# A nanobody on the strands of a DUF1425 protein

The surface this nanobody covers is made of β-strands and neighbouring loops, with aromatic and charged side chains around a stretch of small residues. It belongs to a DUF1425 domain-containing protein from Granulicella. Structures and binding effects here are all computed, so they are plausible guesses rather than measurements.

Target sequence: MNRMRLLAGAGVVMVLAGVSGCRSPYVQADVKNASGATVNLVEVDYPSASFGVQSLAPGAEFHYRFKILGEGETQILWTDAAEKQHTVKGPSLHEGLQGPLMVTITGATATWETQLH

Starting nanobody: QVQLQESGGGLVQAGGSLRLSCAASGSTSSIDVMGWYRQAPGKEREFVAGIDSEGVTFYADSVKGRFTISRDNDTVYLQMNSLKPEDTAVYYCAAGSPSGRPYPDEYSYWGQGTQVTVSS

Structure prediction before any mutation:
């Protein structure tokens, strides 16, 4: 019953002139401190590298983007206001994943949320 | 236009330390990320460490725990401790506007490089 043919218009090809701006082979990471106190030495480890900040005020967040090289687990480390170090394991990652990754420090622990594809 | 001037390279014995500096001059208001790459003979240029204007630091696994990056405005420093022969390379300062760890083709400015040689 359906005999529809879709004619690809030349205008669609012209709109693709901005395709060179597609830059998202990356994991887009957000790290937020929801613990209510300043945390220090915040570090996120992922396959092949790490990123972090020296200090993160209550309610503050920071952003980072990366490509995954290889496979492995993630983790987040921080030192709380009482100078106790915490480590929380995150998801296992493999090469080629991309999309949002969020880590929230909630107190003595942290939560990870991802929409990686 | 931005110019990057590296200093602090040299010859050091394994286990030793060096501190690299890179000063940016010119139209530096467009710089967000500053960092270091290195290239050993016969190898591709590889990421070492970077820092953005918000103080986010990032390190390759091969140097984590041994190298420390820091930044004072438009000058970036790389403190290199516990040096190994495999750290021998030309070290390049890089600077650009994208936040996070950009890949080499995303940096707008590069220094001329400084040689670090670690003897056993």
């Amino acid at each position: 019953m359906n005999r529809m043919r879709l004619l690809a218009g030349a205008g669609v090809v012209m709109v693709l002139a901005g395709v060179s701006g597609c830059r998202s082979p990356y994991v887009q990471a957000d790290v937020k401190n929801a613990s209510g106190a300043t945390v220090n030495l915040v570090e996120v480890d992922y396959p092949s590298a790490s990123f972090g900040v020296q200090s993160l005020a209550p309610g503050a967040e920071f952003h980072y983007r990366f490509k995954i090289l290889g496979e492995g687990e993630t983790q987040i480390l921080w030192t709380d206001a009482a100078e106790k170090q915490h480590t929380v394991k995150g998801p296992s990652l493999h090469e080629g994943l991309q999309g949002p990754l969020m880590v929230t420090i909630t107190g003595a622990t942290a939560t990870w949320e991802t929409q990686l594809h | 236009q931005v110019q990057l001037q590296e200093s602090g390279g040299g010859l050091v014995q394994a286990g030793g330390s060096l501190r690299l500096s890179c000063a940016a001059s010119g139209s530096t208001s467009s710089i967000d990320v500053m960092g270091w790459y290195r290239q050993a003979p016969g190898k591709e240029r590889e990421f070492v460490a970077g820092i953005d204007s918000e103080g986010v630091t990032f390190y390759a696994d091969s140097v984590k725990g041994r190298f420390t990056i820091s930044r004072d405005n438009d000058t970036v420093y790389l403190q290199m401790n516990s040096l190994k022969p495999e750290d021998t390379a030309v070290y390049y300062c890089a600077a650009g506007s994208p936040s996070g760890r950009p890949y080499p083709d995303e940096y707008s400015y590069w220094g001329q490089g400084t040689q670090v040689t670690v003897s056993s």

Numbering is sequential along each chain and follows no antibody scheme. At the start, the binder's CDR2 runs alongside a target strand, with the backbones of binder T57 and Y59 hydrogen-bonded to those of target G52 and S50. In the binder's framework, D61 bonds to the backbone of target S48 and A49, and K64 forms salt bridges with target E43 and D45. CDR3 lies over target Y26, Y64, R65 and K67.

Every replacement is made in the binder. Each trial is built on and compared with the reference, the best design so far.

## Trial 1: F58K

Is binding to the target worse or better with F58K?

Prediction: Much worse. In the reference, CDR2 residue F58 rests against the target's aromatic F51 and Y64. With lysine, no reliable bound arrangement emerges. A long, charged side chain probably suits this ring-lined spot poorly. The starting design remains the reference.

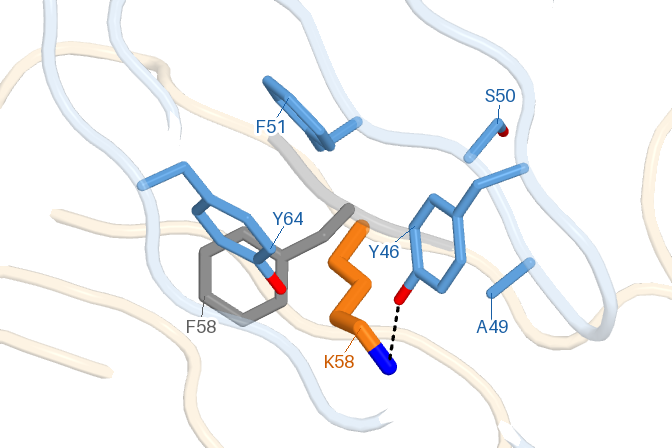
F58K near target F51 and Y64, with the old side chain in gray, the new one in orange and target residues in blue. Each close-up shows one of several predicted models, with close polar atoms joined by dashes; the description keeps to bonds found in a majority of the models.

## Trial 2: E106L

Quick question: does E106L make the binder bind the target better?

Prediction: No, it binds far worse. E106, in CDR3, hydrogen-bonds to target Y26 and forms a salt bridge with target R65. Leucine can do neither, which may be why the variant has no convincing placement on the target. E106 stays.

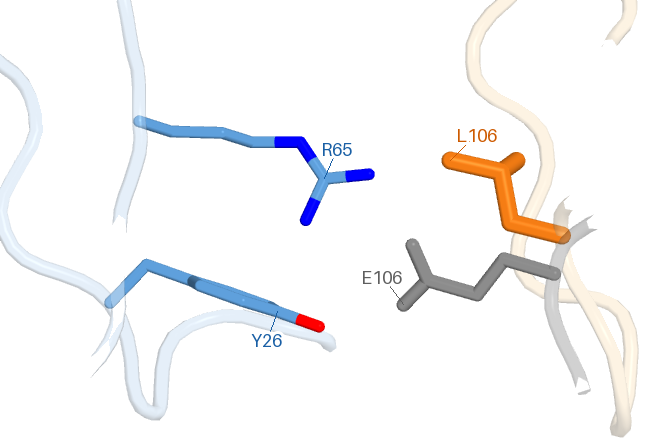
E106L near target Y26 and R65, with the variant laid onto the earlier design's pose.

## Trial 3: S29F and Y59Q

Is binding lower or higher after S29F and Y59Q?

Prediction: Higher. Position 29, in CDR1, has no lasting target contact before or after. In CDR2, Q59 keeps the backbone pairing with target S50 and adds a hydrogen bond to that residue, while binder E106 loses its salt bridge with target R65. The new bond might help, but this trial cannot divide the credit between the replacements. Both enter the reference.

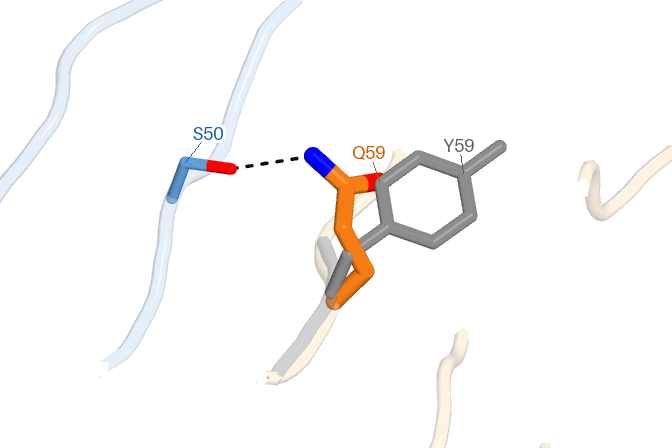
Y59Q beside target S50, with the old binder laid onto the new pose.

## Trial 4: S99W and D105Y

Does the variant with S99W and D105Y hold on to the target more tightly?

Prediction: Seemingly not; its grip loosens greatly. In the reference's CDR3, S99 only grazes target R65 and D105 has no regular partner. The variant's position on the target is uncertain. Large rings might crowd or reshape the loop, but the old contacts explain little and either replacement could be responsible. Neither is kept.

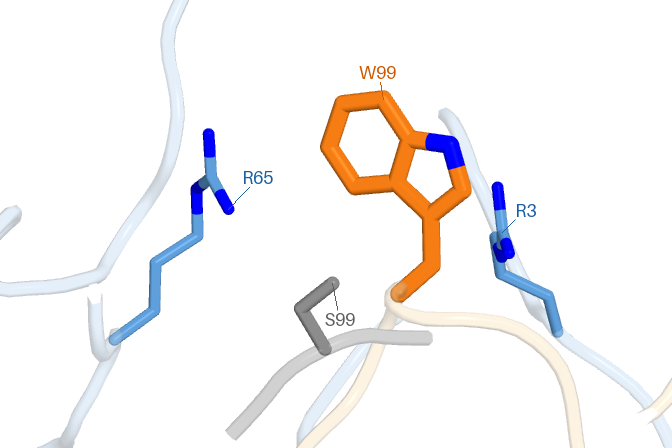
S99W near target R3 and R65, with the variant laid onto the earlier design's pose.

## Trial 5: F58L and D105S

Do F58L and D105S weaken or strengthen binding?

Prediction: They weaken it sharply, leaving no dependable pose. Branched leucine may fit target F51 and Y64 less well than the flat ring of binder F58. Alternatively, binder D105 may support CDR3 without steadily touching the target, since it is also replaced in trial 4. The reference is unchanged.

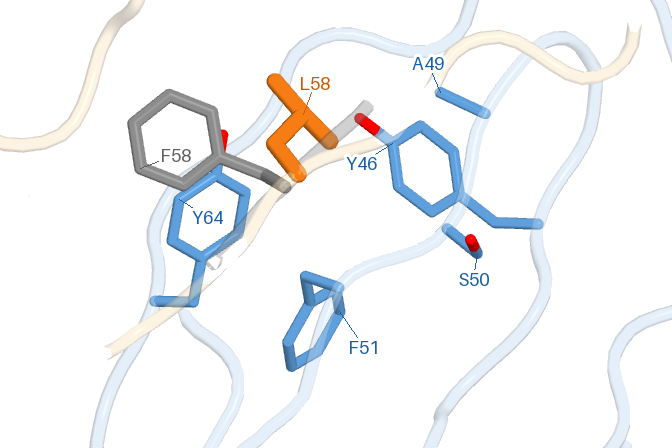
F58L with target Y46, A49, S50, F51 and Y64.

## Trial 6: G55Q and E106L

Is binding worse or better with G55Q and E106L?

Prediction: Far worse. In the reference, CDR2 residue G55 brushes target G52 and V53, and binder E106 hydrogen-bonds to target Y26. The variant finds no clear place to sit. E106L alone does similar damage in trial 2, so it could account for this result, and little can be said about glutamine at 55. Both are dropped.

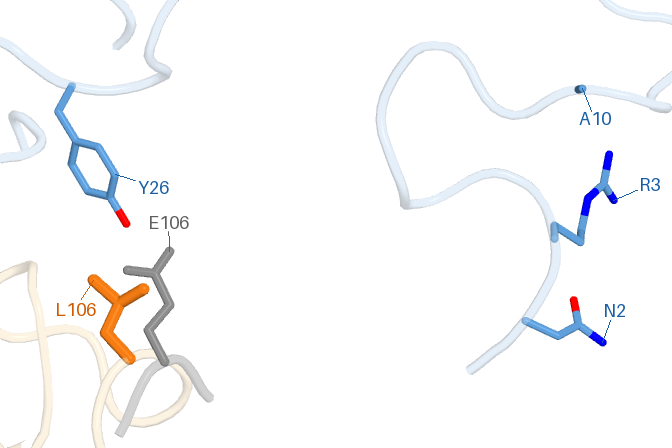
E106L with target N2, R3, A10 and Y26.

## Trial 7: R101S

Does R101S make the binder bind better?

Prediction: No, binding stays about the same. CDR3 residue R101 hydrogen-bonds to target Y46 and lies against target Y64, whereas serine only skims target Y26 and R65. The binder shifts, its Y103 gains a hydrogen bond to the backbone of target K67, and its E106 regains the salt bridge with target R65. These gains may offset the losses. The reference keeps R101.

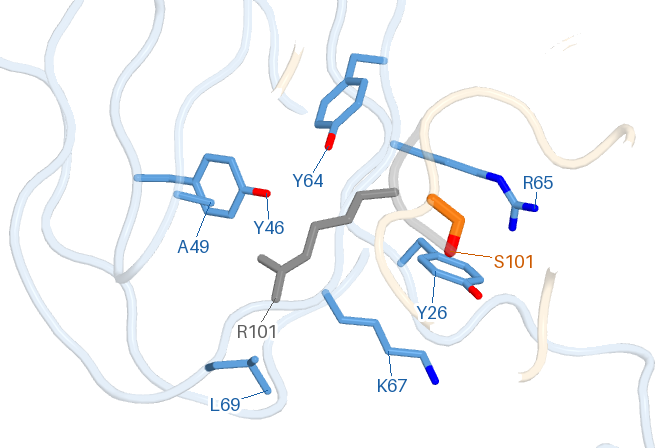
R101S with target Y26, Y46, Y64, R65 and K67.

## Trial 8: F58A

Is binding lower or higher after F58A?

Prediction: Higher. Alanine still touches target F51 and Y64, as phenylalanine does, and the binder shifts its position. A methyl group may let CDR2 settle more comfortably against these rings. That reading also fits the poor results with the longer lysine and leucine, although leucine is not tested alone. A58 joins the reference.

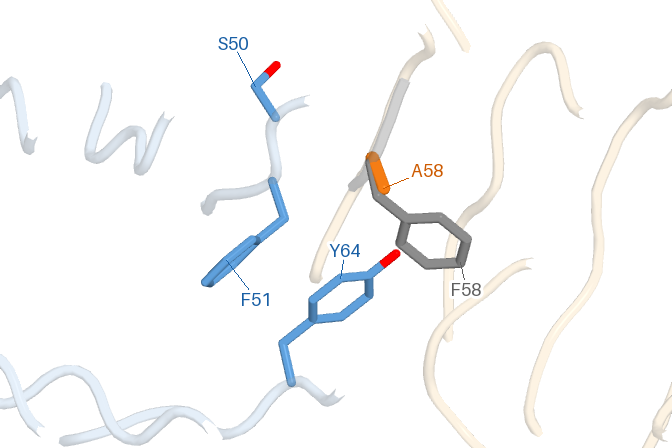
F58A with target S50, F51 and Y64.

## Trial 9: R101M

Does the R101M variant hold on more tightly?

Prediction: Seemingly not; its grip loosens. Methionine lies against target Y64 just as arginine does, the pose moves, and binder T57 gains a hydrogen bond to the backbone of target G52. These contacts do not explain the decline. Lost charge alone is an unlikely cause, since uncharged serine is tolerated in trial 7. R101 stays.

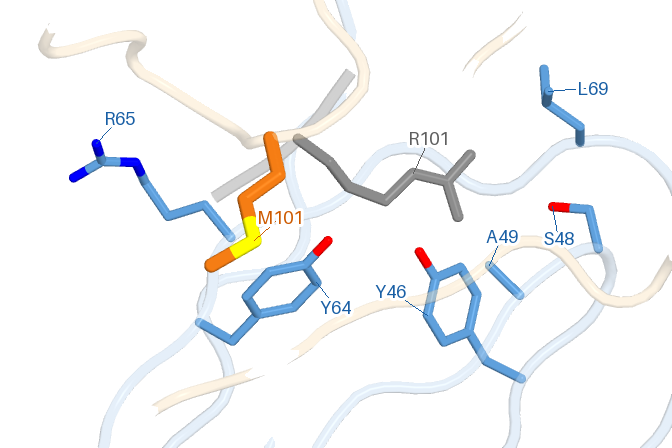
R101M with target Y46, S48, A49, Y64 and R65.

## Trial 10: V56W

Does V56W weaken or strengthen binding?

Prediction: It weakens it greatly. V56, in CDR2, nestles against target V53 and F62. Tryptophan touches these and also reaches target F51 and Y64, with the binder displaced. Wider contact need not mean a better fit: the bulky ring may push CDR2 away from its preferred position along the strand. V56 is retained.

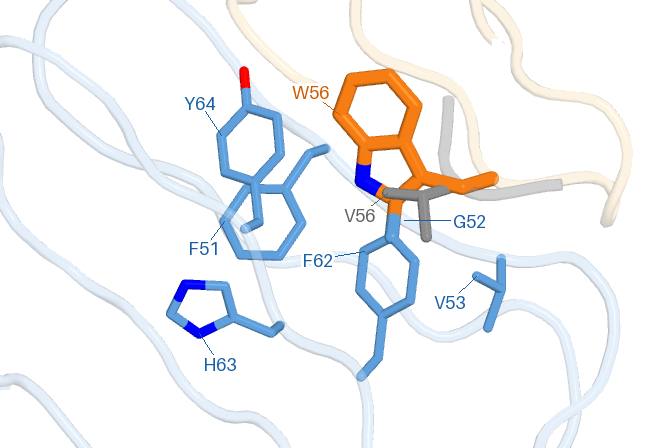
V56W with target F51, V53, F62 and Y64.

## Trial 11: V56Y and Y103V

Is binding worse or better with V56Y and Y103V?

Prediction: Much worse, with no trustworthy pose. In the reference, binder V56 meets target V53 and F62, and CDR3 residue Y103 leans on target Y26 and K67. Another large ring at 56 is a plausible cause after trial 10, but the paired change leaves that unproven. Neither replacement is carried forward.

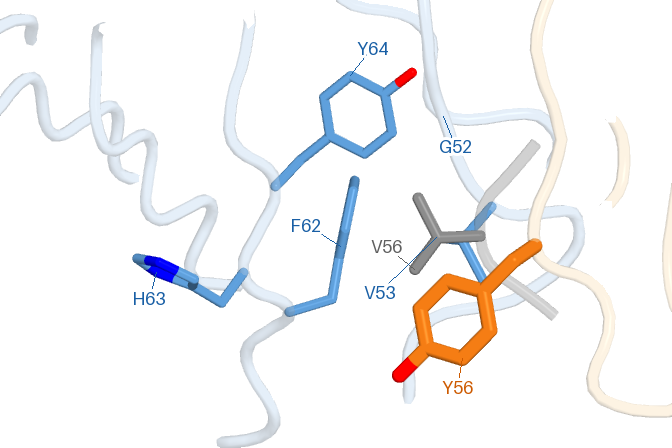
V56Y with target G52, V53, F62, H63 and Y64.

## Trial 12: Y103G

Quick question: does Y103G improve binding?

Prediction: No, it stays about level. Glycine gives up the tyrosine's contact with target Y26 and K67, and the binder repositions. The ring therefore appears dispensable, which turns suspicion in trial 11 further toward V56Y, though valine at 103 could have its own cost. The reference keeps Y103.

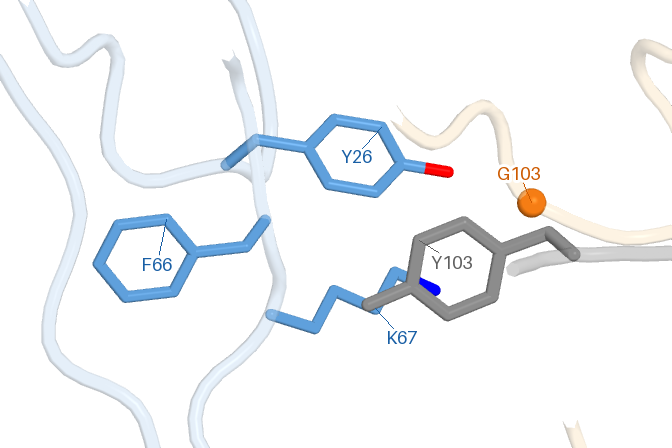
Y103G with target Y26, F66 and K67.

## Trial 13: G55A and S99N

Is binding lower or higher after G55A and S99N?

Prediction: Neither; it is essentially the same. Binder A55 grazes target G52 and V53 as glycine does. The backbone of binder S99 hydrogen-bonds to target R65 in this reference, while N99 only brushes that residue. As the pose shifts, binder Y103 trades contact with target K67 for a hydrogen bond to R65, so the changes may balance. Neither is adopted.

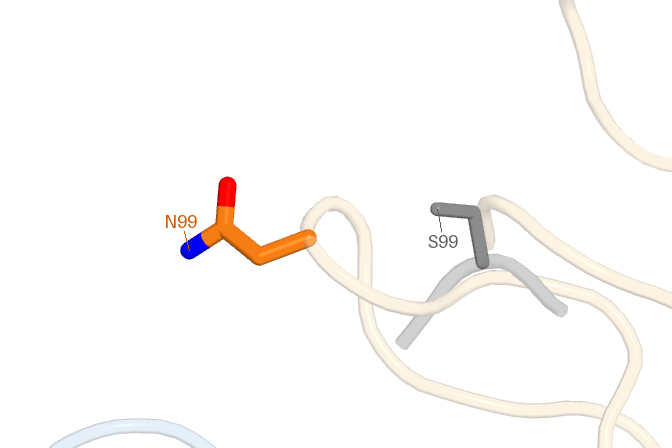
S99N, with the old binder laid onto the new pose and no target residue close enough to draw.

## Trial 14: G55R

Does the G55R variant hold on more tightly?

Prediction: Seemingly not; its grip stays similar. The binder moves, but arginine, like glycine, makes only glancing contact with target G52 and V53. Position 55 probably lies at the rim of the interface, where a long side chain finds room but no useful partner. G55 stays.

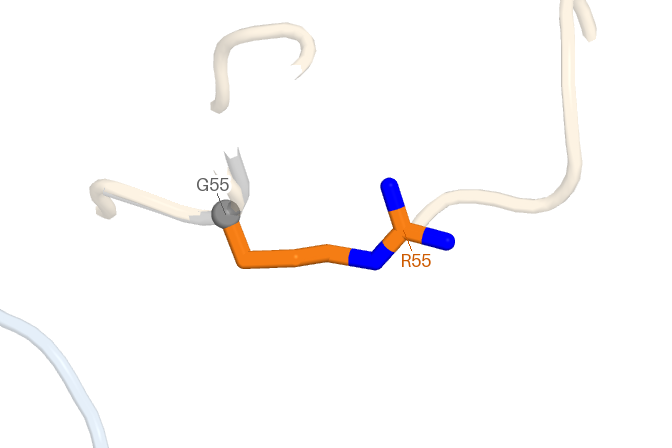
G55R, with the old binder laid onto the new pose and no target residue near enough to show.

## Trial 15: Q59Y and Y103L

Do Q59Y and Y103L weaken or strengthen binding?

Prediction: Neither; it is roughly steady. Binder Y59 keeps the backbone pairing with target S50 but loses glutamine's extra hydrogen bond. Binder L103 covers target Y26 and K67 as tyrosine does, and adds a bond from its backbone to Y26. The effects may be small or may cancel. The reference stands.

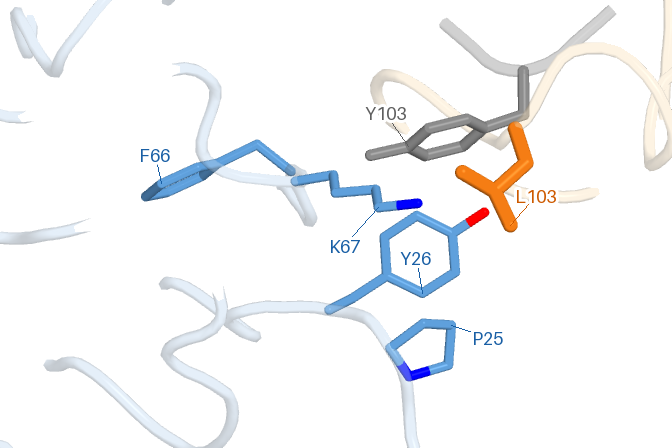
Y103L with target P25, Y26, F66 and K67.

## Trial 16: Q59Y

Is binding worse or better with Q59Y alone?

Prediction: Neither; it is about unchanged. Again the backbone pairing with target S50 survives and the extra hydrogen bond goes, while binder D105 gains a salt bridge with target R23. Glutamine shows no clear advantage in this setting, so its bond is a doubtful explanation for trial 3. The result also suggests that Y103L does little in trial 15. Q59 stays.

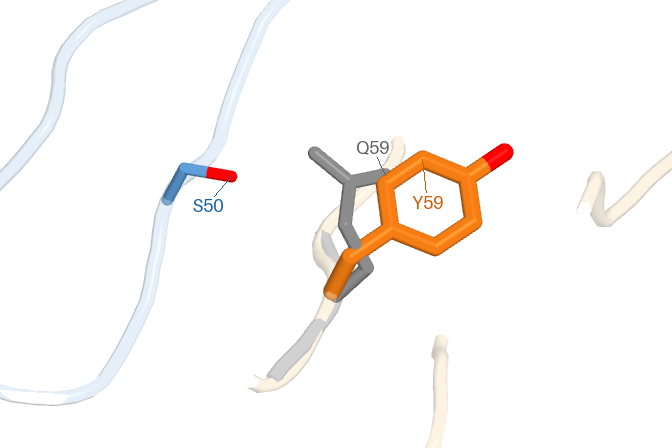
Q59Y beside target S50, with the old binder laid onto the new pose.

## Trial 17: Q59W

Does Q59W make the binder bind better?

Prediction: Yes, binding goes up. Tryptophan gives up glutamine's extra hydrogen bond but preserves the backbone pairing with target S50, and it spreads over target E43, S50 and F51. Its broad ring seems to cover strand surface that neither glutamine nor tyrosine uses well. The W59 variant becomes the reference.

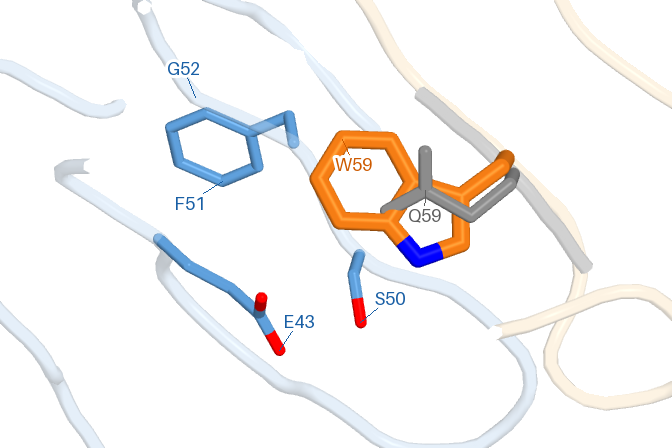
Q59W with target E43, S50, F51 and G52.

## Trial 18: R101S

Is binding lower or higher after R101S in this reference?

Prediction: Neither; it is much the same. Binder R101 now only skims target Y26 and R65, and serine just brushes R65. Neighbouring binder P102 comes to rest on target Y64. As in trial 7, arginine appears to offer little that the loop cannot make up elsewhere. The replacement is not kept.

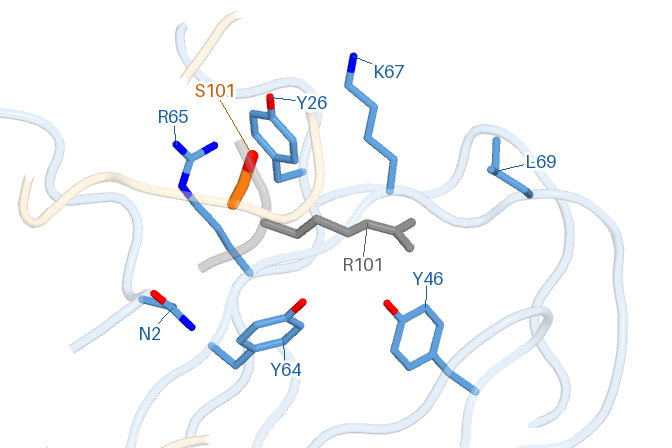
R101S with target Y26, Y46, Y64, R65 and K67.

## Trial 19: T57L

Does the T57L variant hold on more tightly?

Prediction: Seemingly not; its grip stays similar. The pose shifts, but leucine keeps the backbone hydrogen bond that CDR2 residue T57 makes with target G52. This position probably contributes mainly through its main chain, which both residues supply. T57 remains.

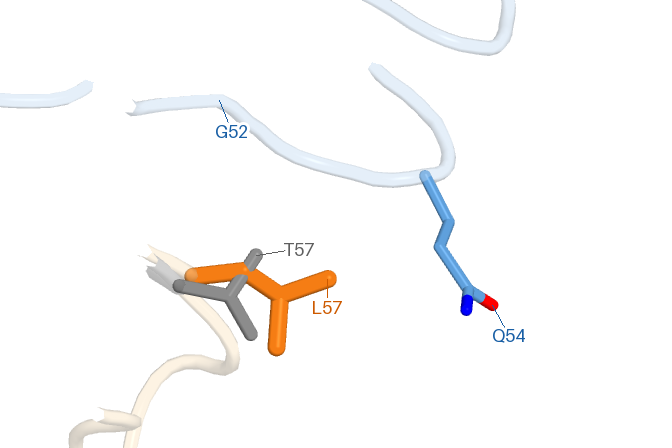
T57L with target G52 and Q54.

## The resulting design

The best design overall comes from trial 17 and differs from the start by S29F, F58A and Y59W. It is predicted to bind far better than the starting nanobody, and its interface is modelled with confidence.

Final sequence: QVQLQESGGGLVQAGGSLRLSCAASGSTFSIDVMGWYRQAPGKEREFVAGIDSEGVTAWADSVKGRFTISRDNDTVYLQMNSLKPEDTAVYYCAAGSPSGRPYPDEYSYWGQGTQVTVSS

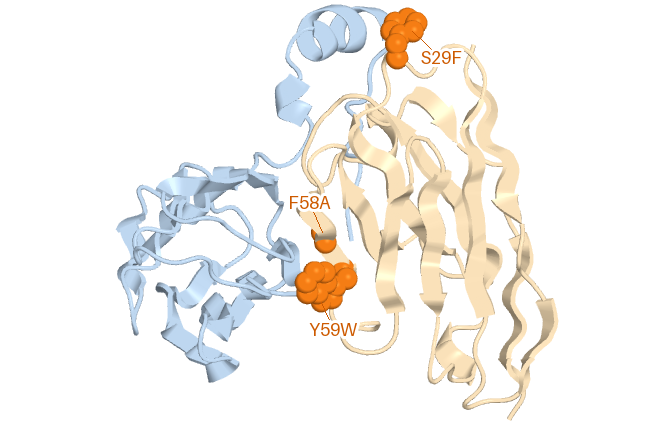
The whole final complex, with the target in pale blue, the binder in pale orange and side chains that differ from the start as orange spheres.

## What this target wants

The predictions favor a CDR2 that pairs with the target's strand, through the backbones of binder positions 57 and 59 against target G52 and S50. Around that pairing, they favor compact valine at binder 56 against target V53 and F62, small alanine at 58 against target F51 and Y64, and broad tryptophan at 59 over target E43, S50 and F51.

Polar contacts flank this core. Binder E106 meets target Y26 and R65, and its acidic side chain appears worth preserving. Binder D61 on target S48 and A49, and binder K64 on target E43 and D45, are present in both the starting and final designs, though neither is tested. Binder positions 55 and 103 accept varied side chains, and 57 accepts leucine, without predicted gain. F29 is carried along with no demonstrated role.

The predictions argue against tryptophan and probably tyrosine at binder 56, lysine at 58, methionine at 101 and leucine at 106. Leucine at 58, tryptophan at 99 and replacements of D105 also call for caution, although they fare badly only in pairs that leave the cause unresolved.